Client: The target is a CYTH domain-containing protein from Myxococcota, and the binder is a two-helix minibinder.
Target sequence: MGQEIEAKFAVLGDAWRAAAHKSVPIKQGYLSTDKRCTVRARLKGEKAYLTIKGAPDAESGLVRRELEYAIPVEDARVMLGELCTGSVVEKTRHLVQHEGVTWEVDEFSGDNAGLLLAELEAESVEAFERVLAERRPPWIGERLDEPRYTNAELAQRPFSRWSAAERARHQR
Starting binder, the first baseline: MSEELLKRKRRLKKAIKIIERLIKEAKENANDDDDEDAKYFIRTLRFLKNFFKEELKAVEEELKAQQ

Here is the predicted structure of the unmutated complex.
């Protein structure tokens, strides 16, 4: 598998809903945000995962290893209901077809209600740019590169706490 | 302040118990002594458990110092 490119986009209006063909509930939160040991629990549909980023290997100097493991759903429910620091991110991920391209539209709920983000993943910069040039959906708005749209930042400062000015920049 | 530390203490204790159960389950479900995926998972869970135990000790010491 080659290098994957992904980016987030604003979503304009509701026209994308007619092309949505699969929707999966996602709930996720952090047990630890310490840089030495970042731990995230995630429910995705009927499956659950634990993601761990450990301390860098001091002898090699290599980048922190990220490890993801399937865990029992019941454990994830306890983690997400009782053990998280910060806000738990809740969203429904919709798979949306447009001209042979699958987009992921994340429709947030809970503390982030009102936020919509679309993502496109491509195998290369060229493939990514070609989709945007030739097959861009009309409901895709501007590209959103700011850290505040990341899961980690939303866990610390959810959309419900954004100022009116911050929300106005993100058109819904 | 001590209210937030008590909540953190309770969360850490529960997290450690869950991780210990996951380790036990992974050992019981390992295919054999050569199950490298199981070994890696268990080692990672032990790292996480030790991290939380260190935090728990720090929280308990801070609570004791506030009394």
């Amino acid at each position: 598998m080659g290098q994957e490119i992904e980016a987030k986009f604003a979503v304009l209006g509701d026209a994308w809903r007619a092309a949505a063909h699969k929707s999966v509930p996602i709930k996720q939160g952090y047990l630890s945000t310490d840089k030495r040991c970042t731990v995230r629990a995630r429910l995705k549909g009927e499956k659950a995962y634990l993601t761990i980023k450990g301390a860098p290997d001091a002898e090699s100097g290599l980048v922190r290893r990220e490890l993801e493991y399937a865990i029992p759903v019941e454990d994830a429910r306890v983690m997400l209901g009782e053990l998280c620091t910060g806000s738990v991110v809740e969203k429904t991920r919709h798979l949306v077809q447009h001209e042979g391209v699958t987009w992921e539209v994340d429709e947030f709920s809970g503390d982030n209600a009102g936020l919509l983000l679309a993502e496109l993943e491509a195998e290369s910069v060229e493939a990514f740019e070609r989709v945007l040039a030739e097959r861009r959906p009309p409901w895709i708005g501007e590209r959103l590169d700011e850290p505040r749209y990341t899961n980690a930042e939303l866990a610390q400062r959810p959309f419900s706490r954004w100022s009116a000015a911050e929300r106005a920049r993100h058109q819904r | 302040m001590s209210e937030e530390l008590l909540k953190r203490k309770r969360r850490l204790k529960k997290a450690i118990k869950i991780i210990e159960r996951l380790i036990k389950e992974a050992k019981e479900n390992a295919n054999d002594d050569d199950d490298e995926d199981a070994k890696y998972f268990i080692r990672t869970l032990r790292f996480l458990k030790n991290f939380f135990k260190e935090e728990l000790k720090a929280v308990e010491e801070e609570l004791k110092a506030q009394q």
Nothing here has been measured in a lab: the structures are modelled, and each effect is called from how a structure prediction model rates the interface. Give a verdict on R8E, I18E and F41Y made together: tighter, looser or same binding?

Consultant: Looser, by a large predicted margin, so the baseline stays. In the baseline, helix 1 places Arg8 lightly near the target's Leu31 and Thr85, and Ile18 against its Asp75 and Val78. On helix 2, Phe41 lies against target Tyr69. The variant yields no pose reliable enough to show new contacts. One plausible reason is that Glu18 brings a negative charge towards the target's acidic Asp75.

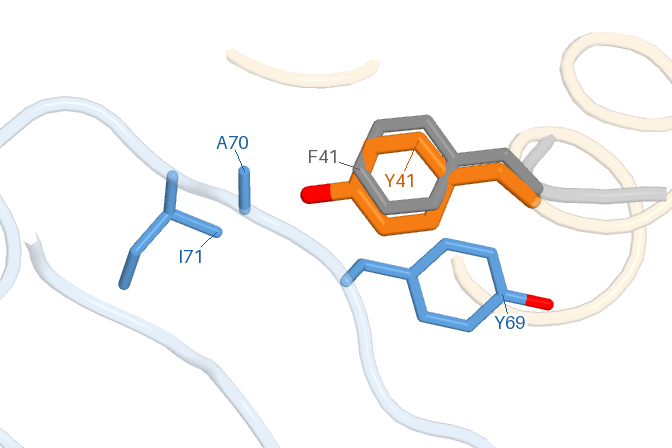
F41Y laid onto the earlier design's pose, with the old side chain gray, the new one orange and the target's Tyr69, Ala70 and Ile71 blue. These views use one predicted model apiece and draw its polar contacts as dashes; the description keeps to bonds found in a majority of the models.

Client: Suppose the same baseline acquires L22Y, L45F and F51I. Which direction would binding move?

Consultant: Probably nowhere; the prediction is flat, and the baseline stays. On helix 1, Leu22 covers target Pro72, while Tyr22 also reaches Ile71 and hydrogen-bonds to Asp75. On helix 2, Leu45 only grazes Leu50, but Phe45 spreads over Leu50, Ile52 and Tyr69. Ile51 keeps Phe51's contact with Asp34 and adds Arg36. Against that, binder Ile18 loses Asp75 and Val78, which may offset the gains.

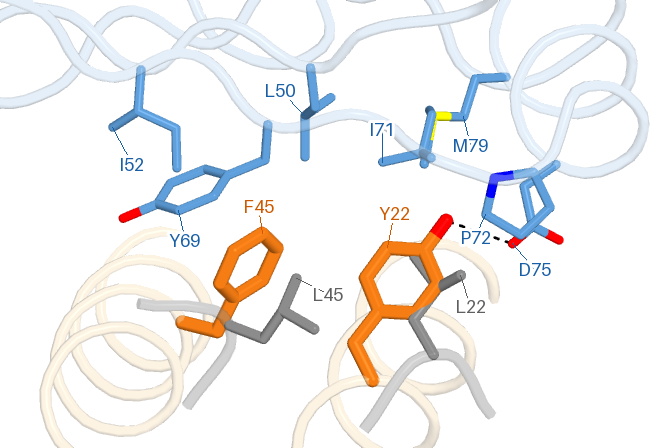
L22Y and L45F, with the target's Leu50, Ile52, Tyr69, Ile71, Pro72, Asp75 and Met79.

Client: Do R8L, R11T and R21Y, all on helix 1, push the binder's affinity up or down?

Consultant: Down, and far down, in the prediction; none is kept. The baseline's Arg11 rests on target Leu83 and hydrogen-bonds to the backbone of Cys84, Arg21 forms a salt bridge with Asp75, and Arg8 has only its light touch. The variant's pose is too uncertain to read. Thr11 may contribute, being much shorter than arginine, but the three mutations cannot be separated.

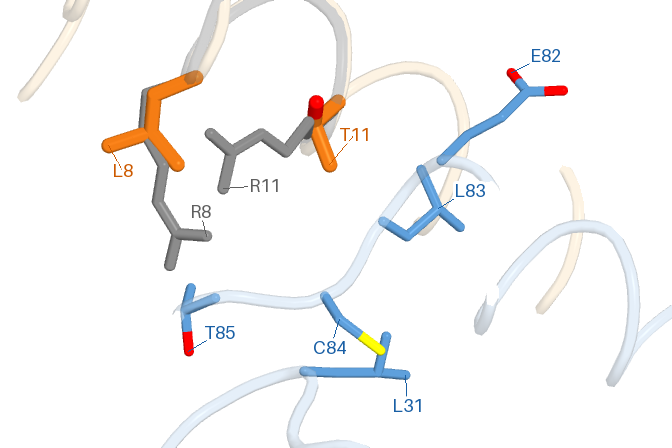
R8L and R11T laid onto the earlier design's pose, with the target's Leu31, Glu82, Leu83, Cys84 and Thr85.

Client: With I18V, Y40F and F51Y, does the binder attach to the target better than before?

Consultant: No, it is expected to attach much less well, and the baseline stands. Ile18 sits on helix 1 by target Asp75 and Val78. On helix 2, Tyr40 covers Arg65 and Leu67, and Phe51 lies against Asp34. The replacements are close in size to the originals, yet the model settles on no dependable pose. The contacts do not explain so large a drop.

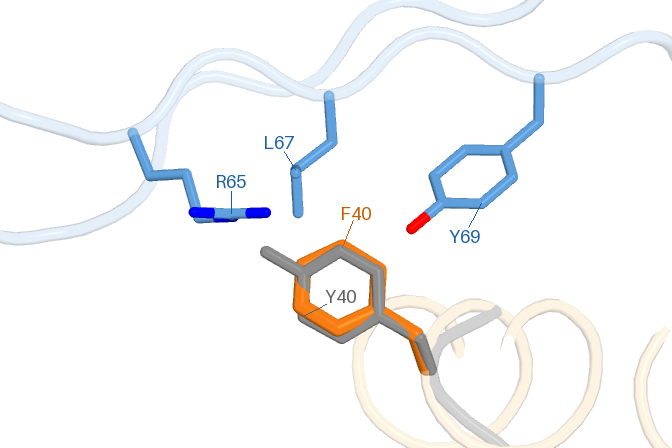
Y40F laid onto the earlier design's pose, with the target's Arg65, Leu67 and Tyr69.

Client: Will the target be bound less tightly after R8M, L22V and E25D, again on helix 1?

Consultant: Yes, far less tightly by prediction, so nothing carries forward. Leu22 covers target Pro72 in the baseline, Glu25 just brushes the same proline, and Arg8 grazes Leu31 and Thr85. Val22 is smaller than leucine, and Asp25 is shorter than glutamate but keeps its charge. With no trustworthy pose for the variant, the contacts leave the size of this loss unexplained.

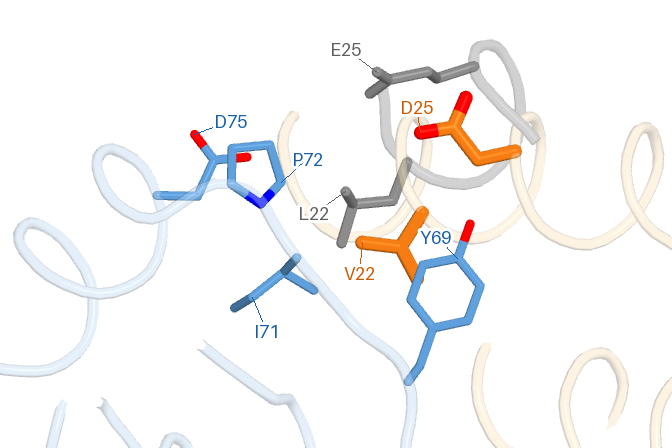
L22V and E25D, with the target's Tyr69, Ile71, Pro72 and Asp75.

Client: Give a verdict on K14Y, L22Y and F47Q: tighter, looser or same?

Consultant: Looser, by a wide predicted margin; the baseline is unchanged. Lys14, on helix 1, lies over target Val78 and Leu83 and forms a salt bridge with Glu82. Phe47, on helix 2, covers Cys37. No credible pose emerges for the variant. L22Y also appears in the earlier variant that holds level, so it is a weaker suspect. The likelier problem is Tyr14, which cannot supply lysine's positive charge to Glu82, though F47Q may matter too.

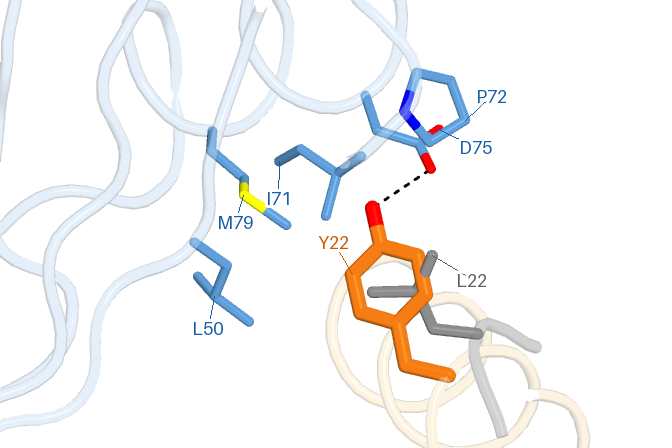
L22Y, with the target's Leu50, Ile71, Pro72, Asp75 and Met79.

Client: If the baseline acquires R21S, F47D and F51Y, where does binding go?

Consultant: Downward, most likely, and by a lot; the baseline holds. Arg21, on helix 1, pairs with target Asp75. On helix 2, Phe47 covers Cys37 and Phe51 lies against Asp34. The modelled variant has no settled placement on the target. Asp47 probably hurts, since it puts a charged group where a greasy ring was, but the other two changes share the suspicion.

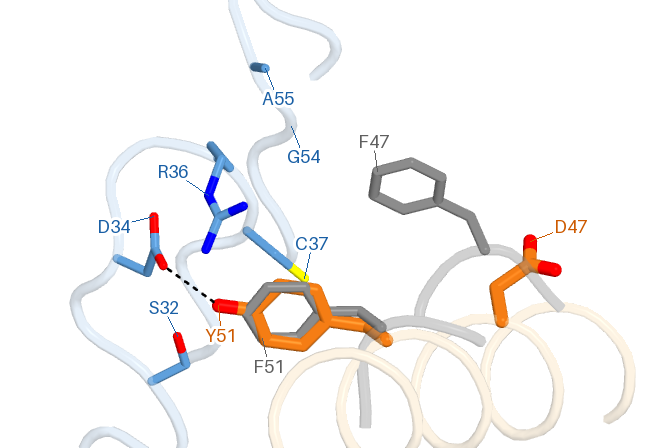
F47D and F51Y, with the target's Ser32, Asp34, Arg36, Cys37, Gly54 and Ala55.

Client: Do K14Y, F41L and F51M move affinity up or down?

Consultant: Down, again by a large predicted step, and the mutations are dropped. Leu41 and Met51 keep helix 2 greasy where the baseline's Phe41 meets target Tyr69 and Phe51 meets Asp34. On helix 1, Tyr14 gives up the positive charge that Lys14 offers Glu82, which may be the costlier change. The pose is too doubtful to confirm that.

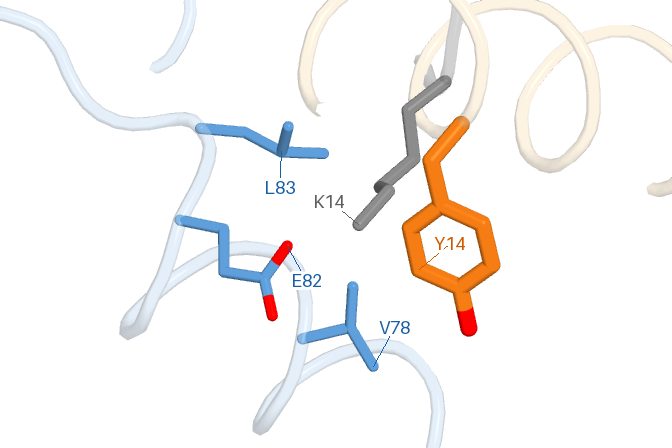
K14Y, with the target's Val78, Glu82 and Leu83.

Client: And with K14F, L22R and F41L, does the binder attach better than the baseline?

Consultant: No, much less well, according to the prediction, so the baseline remains. Phe14 could still cover target Val78 and Leu83, but it has no charge for Glu82, a plausible cost shared with K14Y. Arg22 also replaces the greasy Leu22 at Pro72, and Leu41 replaces the ring at Tyr69. The model offers no firm pose, so the blame stays divided.

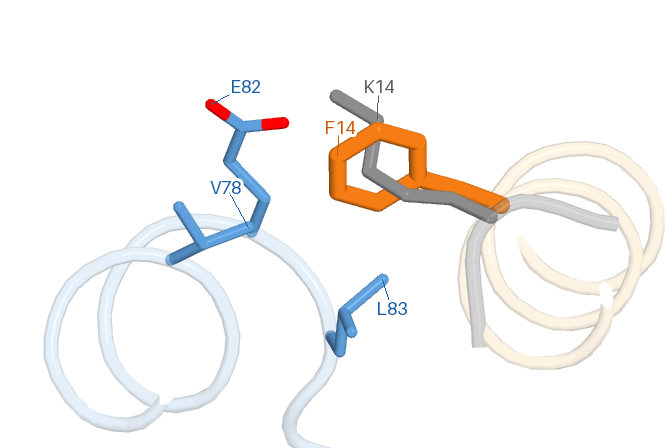
K14F, with the target's Val78, Glu82 and Leu83.

Client: Will R21I, E25D and F41M leave the target bound less tightly?

Consultant: Yes, far less tightly, as modelled, and the baseline stays. Ile21 cannot keep Arg21's salt bridge with target Asp75. Asp25 retains the negative charge of Glu25 near Pro72, and Met41 swaps a flat ring for a flexible chain at Tyr69. Whether the lost salt bridge accounts for the fall is unclear, because the variant's contacts cannot be read with any assurance.

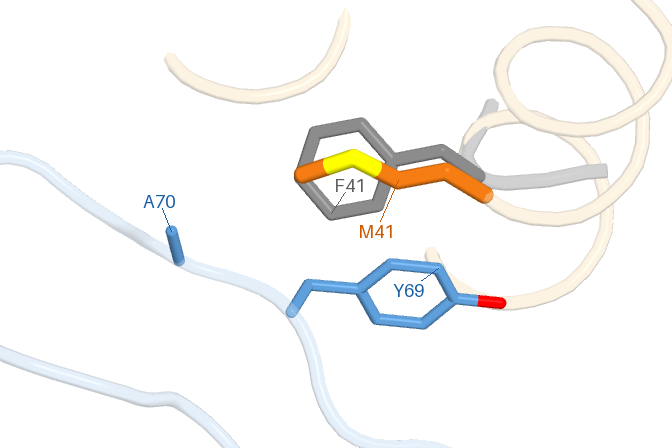
F41M, with the target's Tyr69 and Ala70.

Client: Give a verdict on L22K, E25P and L45K: tighter, looser or same?

Consultant: Looser, with a large predicted loss; none of the three is kept. Leu22 and Glu25 sit on helix 1 near target Pro72, and Leu45 sits on helix 2, just touching Leu50. The variant has no pose to rely on. Proline commonly disrupts a helix, so Pro25 is a reasonable suspect, but the two lysines also replace greasy side chains, and nothing here separates them.

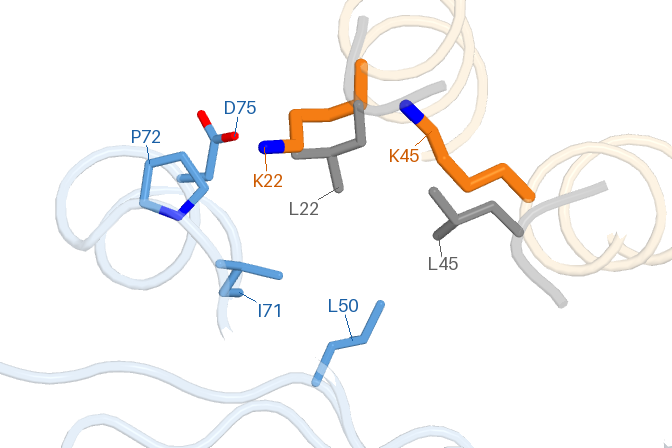
L22K and L45K, with the target's Leu50, Ile71, Pro72 and Asp75.

Client: Suppose the baseline acquires K7A, F41Y and E55Q. Which way does binding move?

Consultant: Upward, most likely, and by a large step. All three carry forward into a new baseline. Residue 7, on helix 1, has no lasting target contact before or after. On helix 2, Tyr41 keeps Phe41's place against target Tyr69. Glu55 sits near the like-charged Asp34; the neutral Gln55 lightly touches Ser32 and Asp34, and easing that repulsion may help. Binder Glu25 now lies close to acidic Asp75, a new clash of charge.

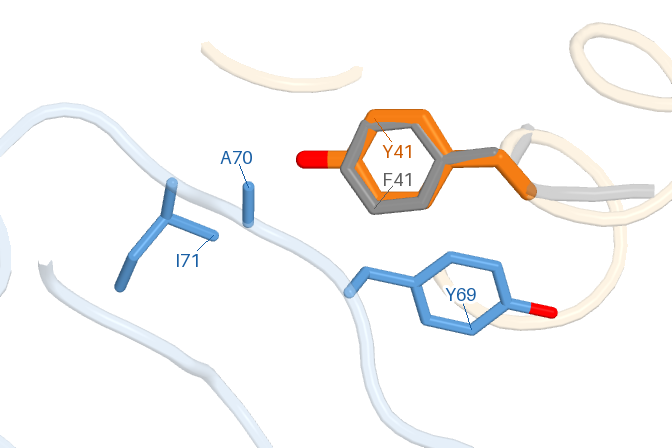
F41Y, with the target's Tyr69, Ala70 and Ile71.

Client: On this new baseline, do R11L, T44Y and L48I push affinity up or down?

Consultant: Down, far down by prediction, so the new baseline stays. The binder shifts on the target. On helix 1, Leu11 loses Arg11's contact with Leu83, and Lys14 comes away from Val78 and Leu83. On helix 2, Tyr44 still covers Ile52, Leu67 and Tyr69 but drops Thr44's hydrogen bond to Tyr69, while Ile48 holds Val39 and adds Ile52. The bulk of Tyr44 may help force the shift, though no mutation is isolated.

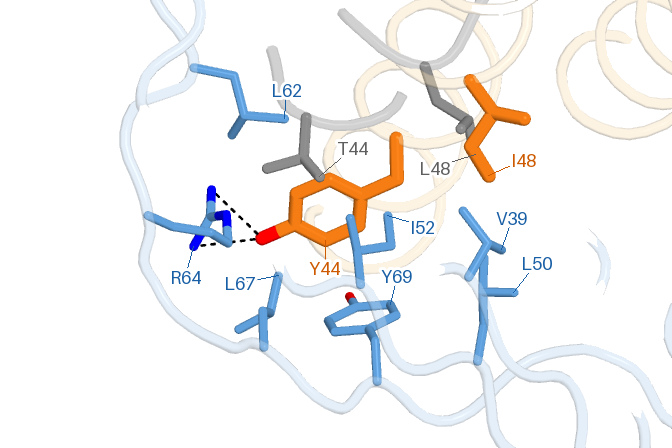
T44Y and L48I, with the target's Val39, Leu50, Ile52, Leu62, Arg64, Leu67 and Tyr69.

Client: Does the binder attach better with Y40W, R43N and F52L, all on helix 2?

Consultant: No, much less well in the prediction, and the baseline is kept. Tyr40 and Arg43 both lie against target Leu62, and Phe52 covers Leu31 and Val39. Afterwards Trp40 only skims Tyr69, while Asn43 and Leu52 have no stable contact. The smaller side chains at 43 and 52 probably reach less of the surface, but the shares of the loss are unknown.

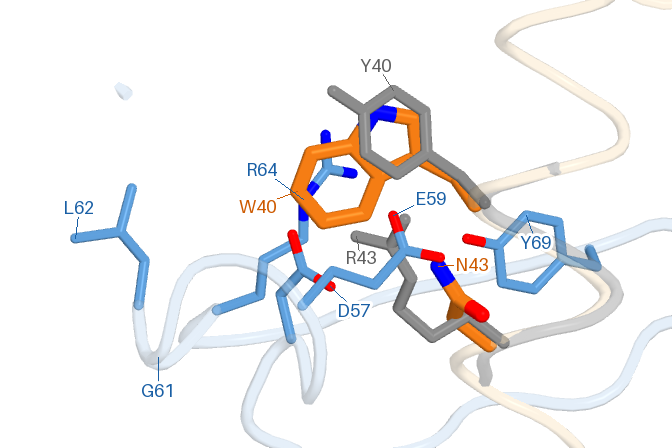
Y40W and R43N, with the target's Asp57, Glu59, Gly61, Leu62, Arg64 and Tyr69.

Client: Will A15I, I18V and E25R, on helix 1, make the target less tightly bound?

Consultant: No, more tightly: the prediction shows a plain improvement, and all three join the baseline. Ile15 settles on target Leu83, which Ala15 hardly reaches. Val18 keeps Asp75 and exchanges Val78 for Met79. Glu25 faces Asp75 with a like charge, whereas Arg25 forms salt bridges with Glu74 and Asp75 and covers Pro72. That charge reversal is a likely contributor, though it is not tested alone.

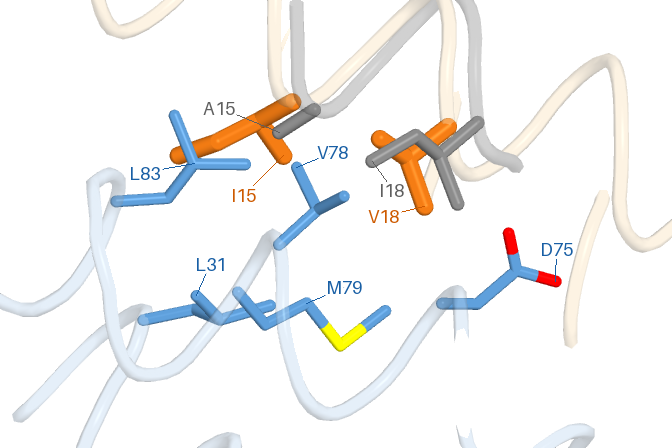
A15I and I18V, with the target's Leu31, Asp75, Val78, Met79 and Leu83.

Client: Give a verdict on Y41K, T44D and L45Y, on helix 2: tighter, looser or same?

Consultant: Same, as far as the prediction can tell, so the baseline is unchanged. Lys41 still lies along target Tyr69. Asp44 keeps Thr44's hydrogen bond to Tyr69 but trades Ile52 for Leu67. Tyr45 moves from a slight touch on Leu50 to a fuller contact with Tyr69. All three new side chains meet Tyr69, which may be why binding holds level.

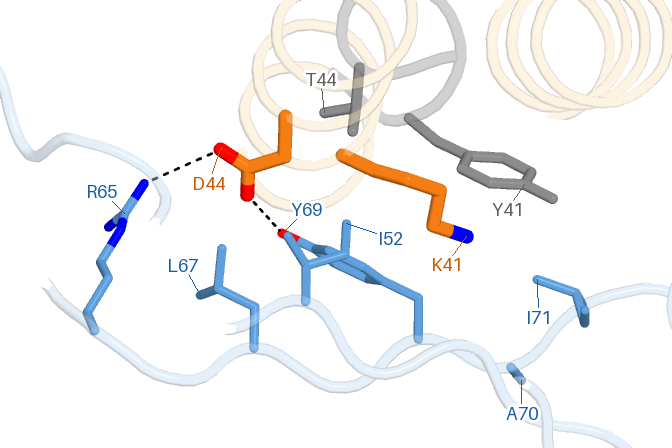
Y41K and T44D, with the target's Ile52, Arg65, Leu67, Tyr69, Ala70 and Ile71.

Client: If the baseline acquires R21N, Y40Q and T44I, which direction does binding take?

Consultant: Probably neither; it is predicted to stay flat, and the baseline stands. On helix 1, Asn21 loses the salt bridge with target Asp75. On helix 2, Gln40 gives up Tyr40's hydrogen bond to Arg65 and its cover of Leu67, keeping a faint touch on Tyr69. Ile44 loses the hydrogen bond to Tyr69 but covers Ile52, Leu67 and Tyr69. Arg25, still facing Asp75, may compensate for Arg21.

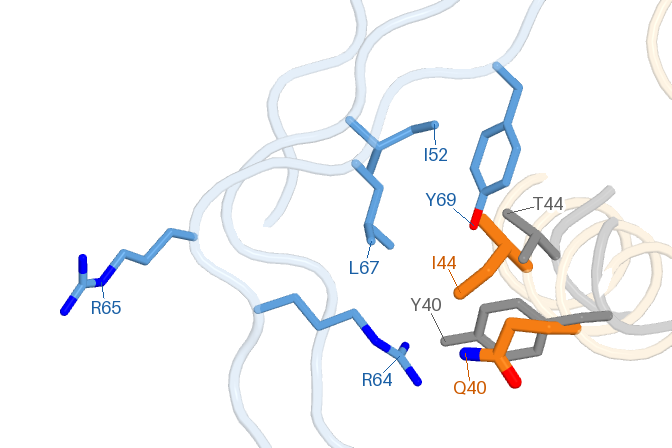
Y40Q and T44I, with the target's Ile52, Arg64, Arg65, Leu67 and Tyr69.

Client: Which design is the overall best?

Consultant: The current baseline, predicted to bind far better than the start. It carries K7A, A15I, I18V, E25R, F41Y and E55Q.
Final binder: MSEELLARKRRLKKIIKVIERLIKRAKENANDDDDEDAKYYIRTLRFLKNFFKEQLKAVEEELKAQQ

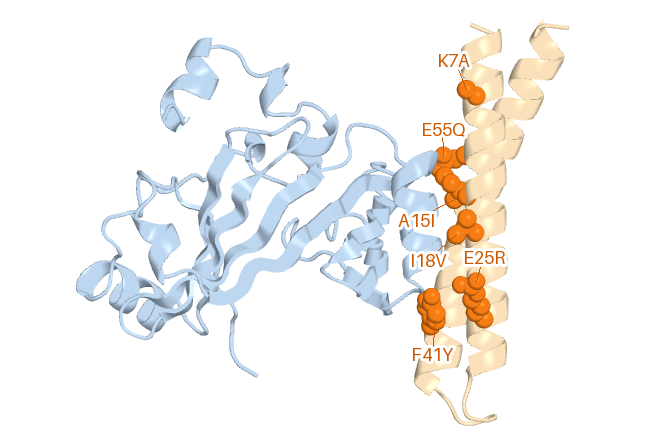
The whole final complex, target pale blue and binder pale orange, with the side chains that differ from the start as orange spheres.

Client: What does this target want from a binder?

Consultant: The predictions favor a helix 1 that is positive where the target is acidic and greasy beside it. Lys14 faces Glu82, and every aromatic replacement there falls in a much weaker variant. Arg25 suits Glu74 and Asp75. Arg21 adds to that charge but looks dispensable once Arg25 is present. Arg11 serves Leu83, and both its replacements accompany large losses. Ile15 and Val18 fit the greasy patch around Leu83 and Met79; an acid at 18 is best avoided. At 22, leucine works and tyrosine can hold level, while lysine and arginine appear only in failing groups.

Helix 2 wants greasy cover over the strands: Phe47 at Cys37, Leu48 at Ile52, and Phe52 at Leu31 and Val39. Polar or acidic replacements at 47 look risky. Position 51 tolerates isoleucine in one variant. Positions 41, 44 and 45 are more forgiving, although Tyr44 and Lys45 each appear in a poor variant. Near Asp34, a neutral Gln55 seems preferable to an acid. Most of these mutations are tried in groups, so each lesson remains a lead rather than a proven rule.